Interviewer: The target is a cyclophilin-like domain-containing protein from Sphingobacterium, possibly just one domain of it: MKLKITKGDKVITAILYENPTTRDFIAQLPLTVDMEDFAGKEKIFYPPKKLSTTERKAVSDPKIGDINVYAPWGNIAIFYGSYSGSRDLIRIGKITEGMDSFNVTGTVKNVYFELVEQ

The starting nanobody, numbered sequentially along its chain, is: QVQLQESGGGLVQAGGSLRLSCAASGRTSSIKAMGWFRQAPGKEREFVAAIRWSSGITNYADSVKGRFTISRDNAKNTVYLQMNSLKPEDTAVYYCAAPVLDSSDSRSDYWGQGTQVTVSS

Designer: All structures and binding changes here are computed predictions, and none has been confirmed by measurement.

Interviewer: The first round is R107Q, in the binder's CDR3. What happens?

Designer: The modelled interface improves. R107 only grazes target F38, whereas Q107 packs against target F38, I44 and Y46, hydrogen-bonds to Y46 and pairs its backbone with that of target D37. A shorter, uncharged side chain probably settles more easily on this largely hydrophobic patch. This becomes the running best.

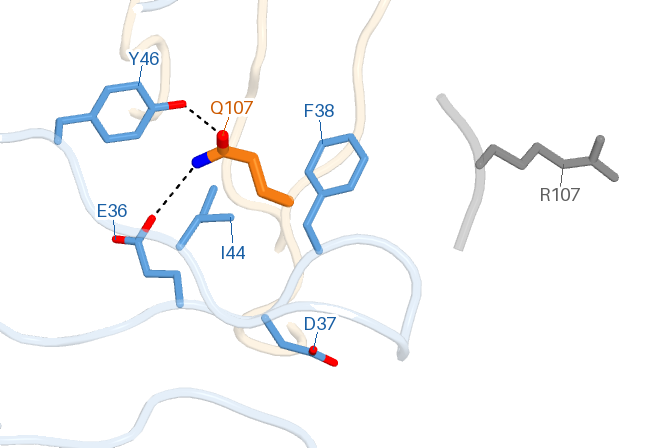
Binder R107Q near target D37, F38, I44 and Y46, with the old side chain in gray, the new one in orange and target residues in blue. These views use one predicted model apiece and draw its polar contacts as dashes; the text counts only contacts that most of the models share.

Interviewer: What about N59Q/S106M, in CDR2 and CDR3?

Designer: It scores far below the running best and has no reliable docked position. Binder N59 hydrogen-bonds to target T53 and the backbone of A71, and glutamine's extra carbon may push the amide out of register. Binder S106 skims target D37, F38 and A39, where methionine could be too bulky. Either substitution could be responsible.

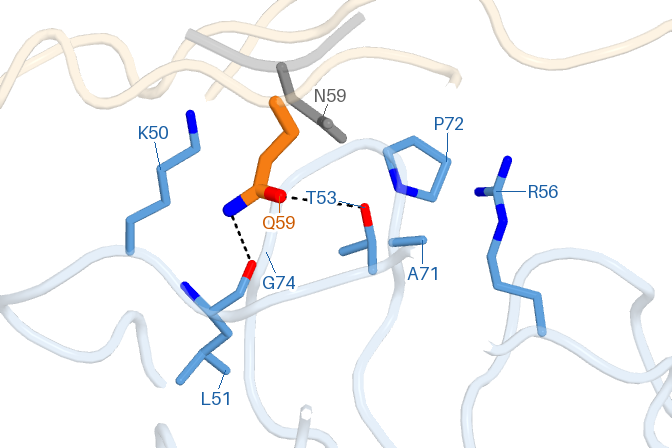
Binder N59Q near target T53, A71 and P72.

Interviewer: And G35L/N59T, in CDR1 and CDR2?

Designer: The predicted effect is strongly negative, and the binder's placement becomes uncertain. Binder G35 lies at the edge of target W73, where leucine may find no room. Threonine at 59 is still polar, but may not reach both of asparagine's partners.

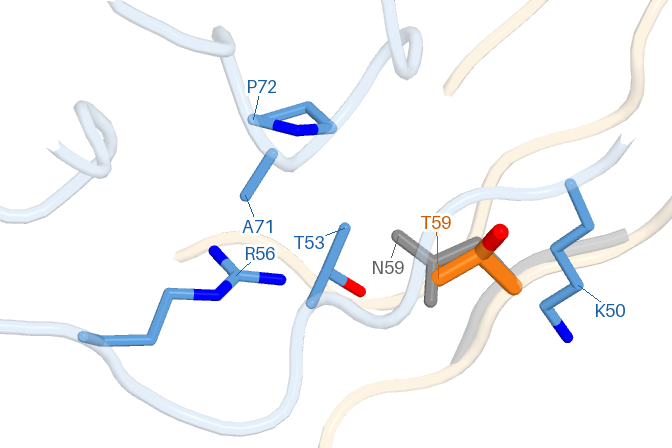
Binder N59T, overlaid on the earlier pose, near target T53 and A71.

Interviewer: How does I57D/Q107M fare, in CDR2 and CDR3?

Designer: It comes out ahead in the prediction. Binder M107 gives up glutamine's contacts with target I44 and Y46, but packs on E36 and F38 and forms backbone hydrogen bonds with both D37 and A39. Next door, binder S106 now rests against target D37 and hydrogen-bonds to it and to the A39 backbone. Meanwhile, binder I57 lay against target K49 and K50, and D57 hardly reaches K50 despite its complementary charge.

The new contacts suggest that flexible, nonpolar methionine helps seat CDR3, though the two substitutions aren't separated. Both enter the running best.

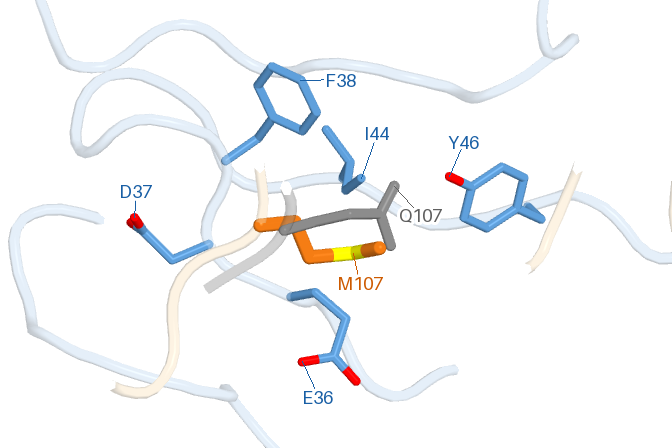
Binder Q107M near target E36, D37 and F38.

Interviewer: What does A98L do on its own, in CDR3?

Designer: The modelled interface deteriorates sharply. Leucine makes only the same glancing contact with target W73 as alanine, and binder S106 stops packing on target D37. The added bulk may shift the loop, although so small a contact change doesn't fully explain the drop.

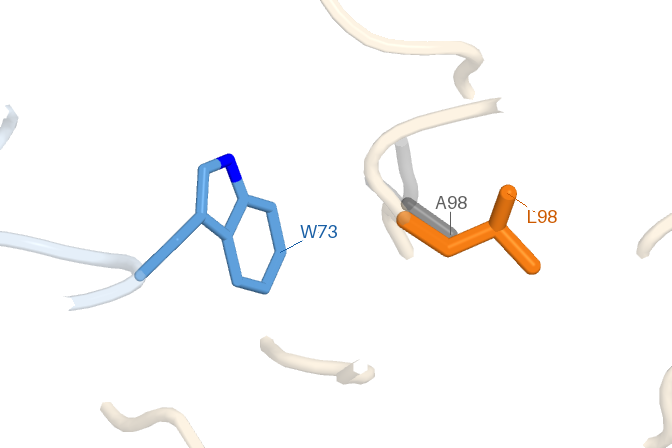
Binder A98L beside target W73.

Interviewer: And its neighbour, A97S?

Designer: That falls far behind in the prediction. Both alanine and serine pack on target W73, so the contacts don't explain it. One possibility is that the hydroxyl is buried beside the ring without a hydrogen-bond partner, a cost alanine avoids.

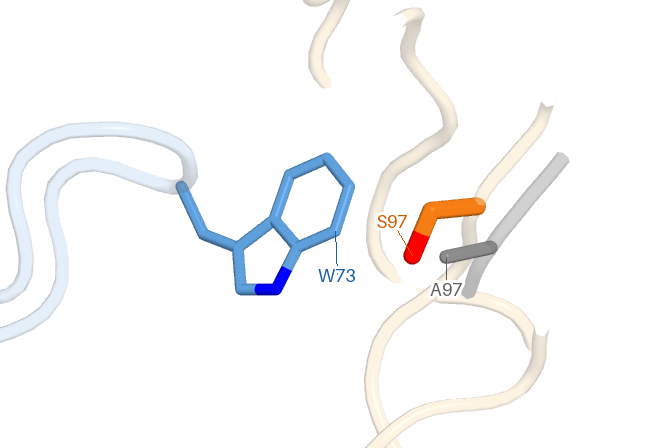
Binder A97S beside target W73.

Interviewer: Next is A33L/A98G, in CDR1 and CDR3.

Designer: The pair scores well below the running best, with no dependable pose. Binder A33 sits against target W73, so leucine could crowd the ring. Glycine at 98 removes a methyl group and may loosen CDR3. Alanine might offer the right balance of size and rigidity there, but A33L could account for this result alone.

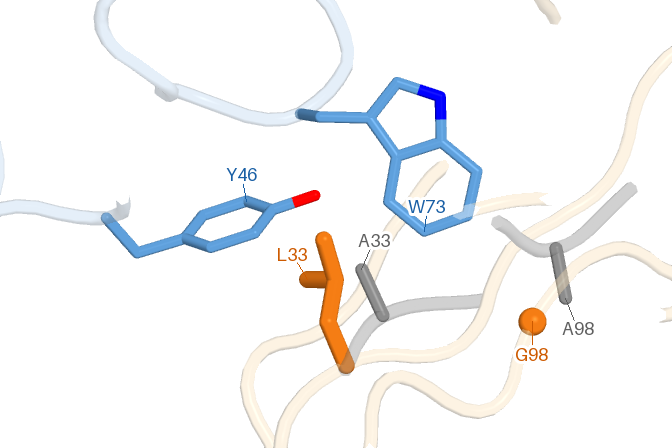
Binder A33L/A98G near target Y46 and W73.

Interviewer: What about D57K/D105L, in CDR2 and CDR3?

Designer: The predicted effect is heavily negative, and no convincing complex emerges. Lysine at 57 would bring a positive charge close to target K49 and K50. Binder D105 rests against target G106, and leucine would replace a loop carboxylate with a greasy group. Repulsion and a disturbed loop are both plausible causes.

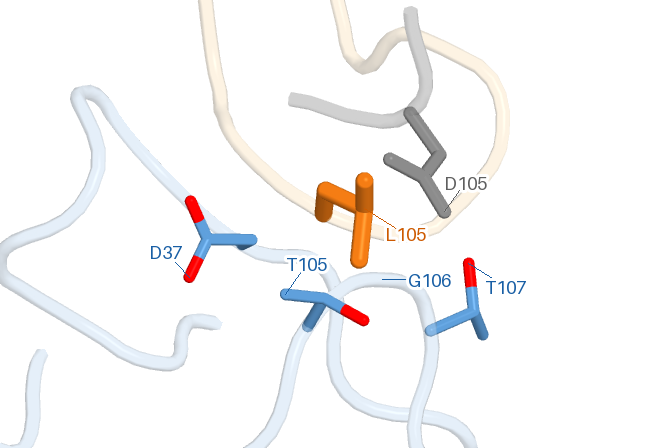
Binder D105L, overlaid on the earlier pose, near target D37 and G106.

Interviewer: How about R52N/S106G, in the same two loops?

Designer: The modelled interface deteriorates badly. Binder R52 packs on target Y46, while the shorter asparagine keeps no consistent contact. Glycine at 106 has no hydroxyl and only brushes target D37, losing serine's hydrogen bonds to D37 and the A39 backbone. Binder T58 also loses its backbone hydrogen bond to target K50. A new bond from binder N59 to target R56 apparently cannot make up for losses in both loops.

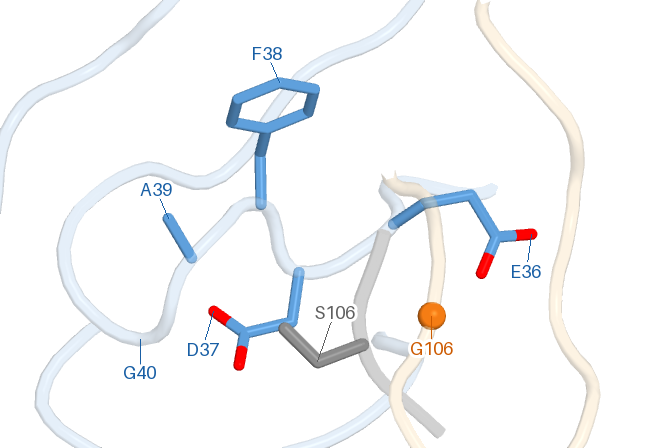
Binder S106G near target D37, F38 and A39.

Interviewer: What comes of G35V/N59D, in CDR1 and CDR2?

Designer: It lands far behind in the prediction, without a settled binding position. Valine adds a branched side chain near target W73. Aspartate matches asparagine's shape, but its side chain cannot donate a hydrogen bond, which a backbone carbonyl such as that of target A71 would require. Since positions 35 and 59 change together, neither explanation is established.

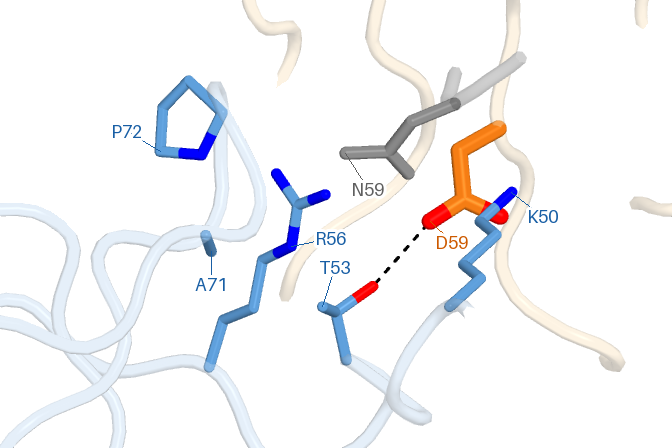
Binder N59D near target T53, R56 and A71.

Interviewer: And P99V/S106N, both in CDR3?

Designer: This scores far below the running best, and the docking is unreliable. Binder P99 packs on target W73, and proline both stacks well on aromatic rings and stiffens a loop. Valine keeps the hydrophobicity but not that constraint. Asparagine at 106 can hydrogen-bond, yet may not fit where serine nestles against target D37.

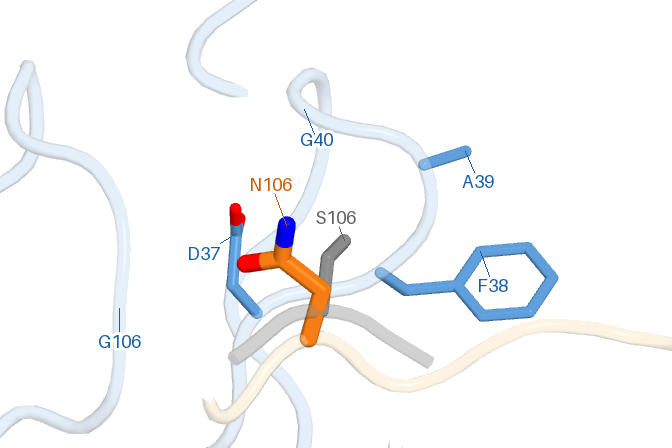
Binder S106N near target D37, A39 and G40.

Interviewer: What happens with A50L/D105T, in CDR2 and CDR3?

Designer: The predicted effect is negative by a wide margin, leaving no trustworthy pose. Binder A50 already touches target W73, so leucine may overfill the space. Threonine removes the charge at binder position 105 and adds branching near the backbone, but its share of the loss is unknown.

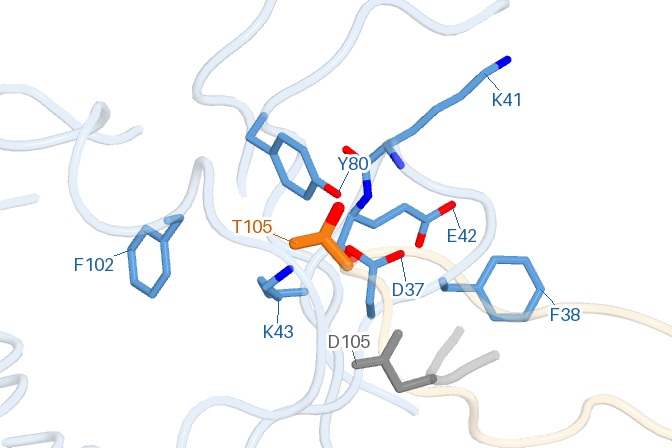
Binder D105T, overlaid on the earlier pose, with target D37, F38 and K41.

Interviewer: And G35N/S108T, in CDR1 and CDR3?

Designer: The modelled interface deteriorates severely, with the binder no longer clearly placed. Binder S108 has only marginal contact with target F38, and threonine adds just a methyl group. Leucine, valine and now asparagine at 35 all accompany large losses. That suggests a lack of space near target W73 regardless of polarity, though each comes with a second substitution.

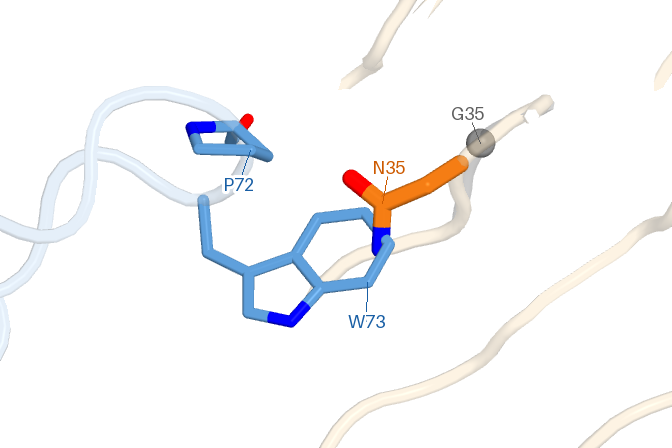
Binder G35N, overlaid on the earlier pose, near target P72 and W73.

Interviewer: How does K32L/P99I do, in CDR1 and CDR3?

Designer: It comes out a long way behind in the prediction, and its pose is uncertain. Binder K32 lies against target Y46, where a long chain and positive charge can suit an aromatic face. Leucine is shorter and neutral. Isoleucine at 99, like valine, gives up the proline ring beside target W73. Hydrophobicity alone seems insufficient at one or both positions.

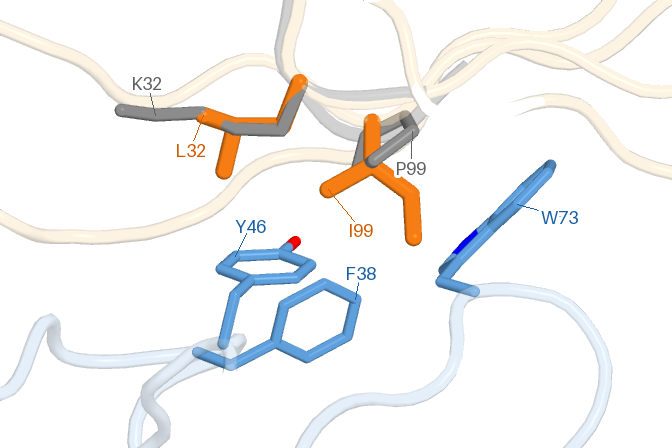
Binder K32L/P99I, overlaid on the earlier pose, near target F38, Y46 and W73.

Interviewer: What about R52Y/D105P, in CDR2 and CDR3?

Designer: The pair scores far below the running best and yields no credible docked structure. Tyrosine is large, but may not follow arginine's flexible path along target Y46. Proline at 105 restricts the backbone immediately before binder S106 and M107, which could disrupt their hydrogen bonds. The two effects can't be told apart.

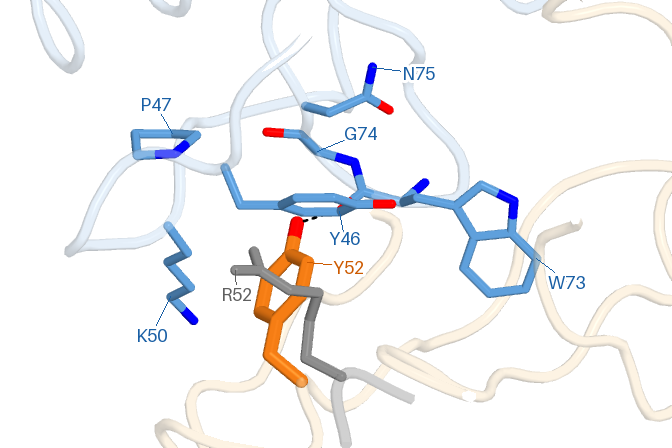
Binder R52Y near target Y46, P47 and W73.

Interviewer: And A50G/D57I, both in CDR2?

Designer: The modelled interface improves. The restored I57 packs on target K49 and K50 again, probably using their hydrocarbon stems. G50 only brushes target P72 and W73, where alanine packed on W73, and binder R52 gains a hydrogen bond to the W73 backbone. Removing the methyl may let the loop settle closer, consistent with the possible crowding by leucine. Neither substitution can take sole credit, and both are carried forward.

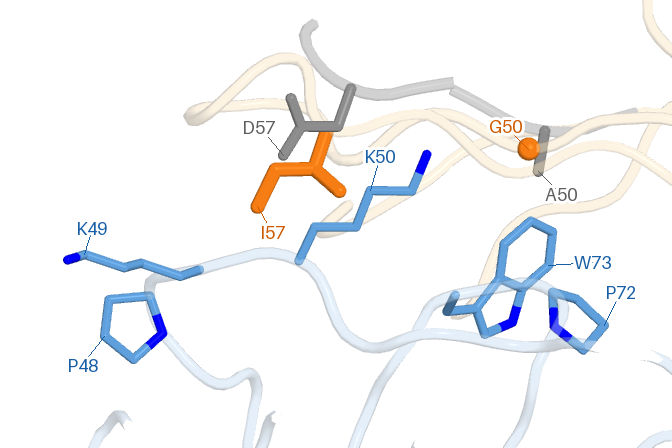
Binder A50G/D57I near target K49, K50, P72 and W73.

Interviewer: Which design is best overall?

Designer: That one. It differs from the start only by A50G/R107M, yet scores far above it, with a confidently predicted interface.

Its sequence is: QVQLQESGGGLVQAGGSLRLSCAASGRTSSIKAMGWFRQAPGKEREFVAGIRWSSGITNYADSVKGRFTISRDNAKNTVYLQMNSLKPEDTAVYYCAAPVLDSSDSMSDYWGQGTQVTVSS

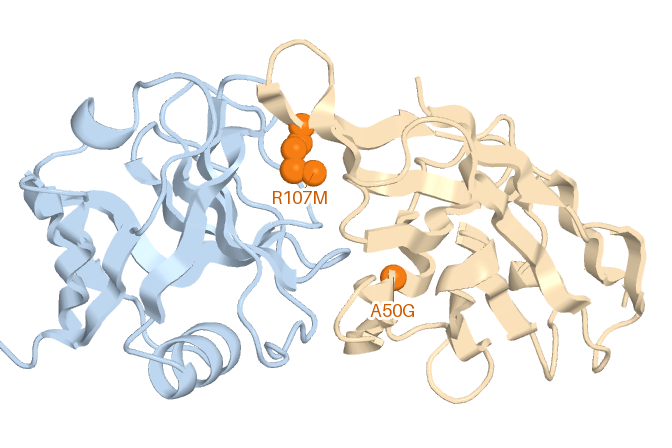
The final complex, with the target in pale blue, the binder in pale orange and side chains that differ from the start as orange spheres.

Interviewer: So what does this target want from a binder?

Designer: The predictions favor a close-fitting pocket around target W73. Binder A33, A97 and P99 pack on it, framework F37 and F47 cover the P72 and W73 loop, and D109 hydrogen-bonds to W73. Positions 35 and 50 are glycine in the best design, and 98 is alanine.

Along target E36 to G40, they favor a small hydroxyl at binder 106 and a flexible, uncharged side chain at 107, with methionine packing on target F38 while its backbone pairs with D37 and A39. Elsewhere, the long, basic binder K32 and R52 lie against target Y46, hydrophobic I57 rests on target K49 and K50, T58 bonds to K50 through its backbone, and the N59 amide bridges target T53 and A71.

The clearest things to avoid are serine at 97 and leucine at 98, each strongly unfavorable alone in the predictions. Paired substitutions also argue, less directly, against bulk around target W73, positive charge at binder 57, and replacing binder R52, N59, P99, D105 or S106.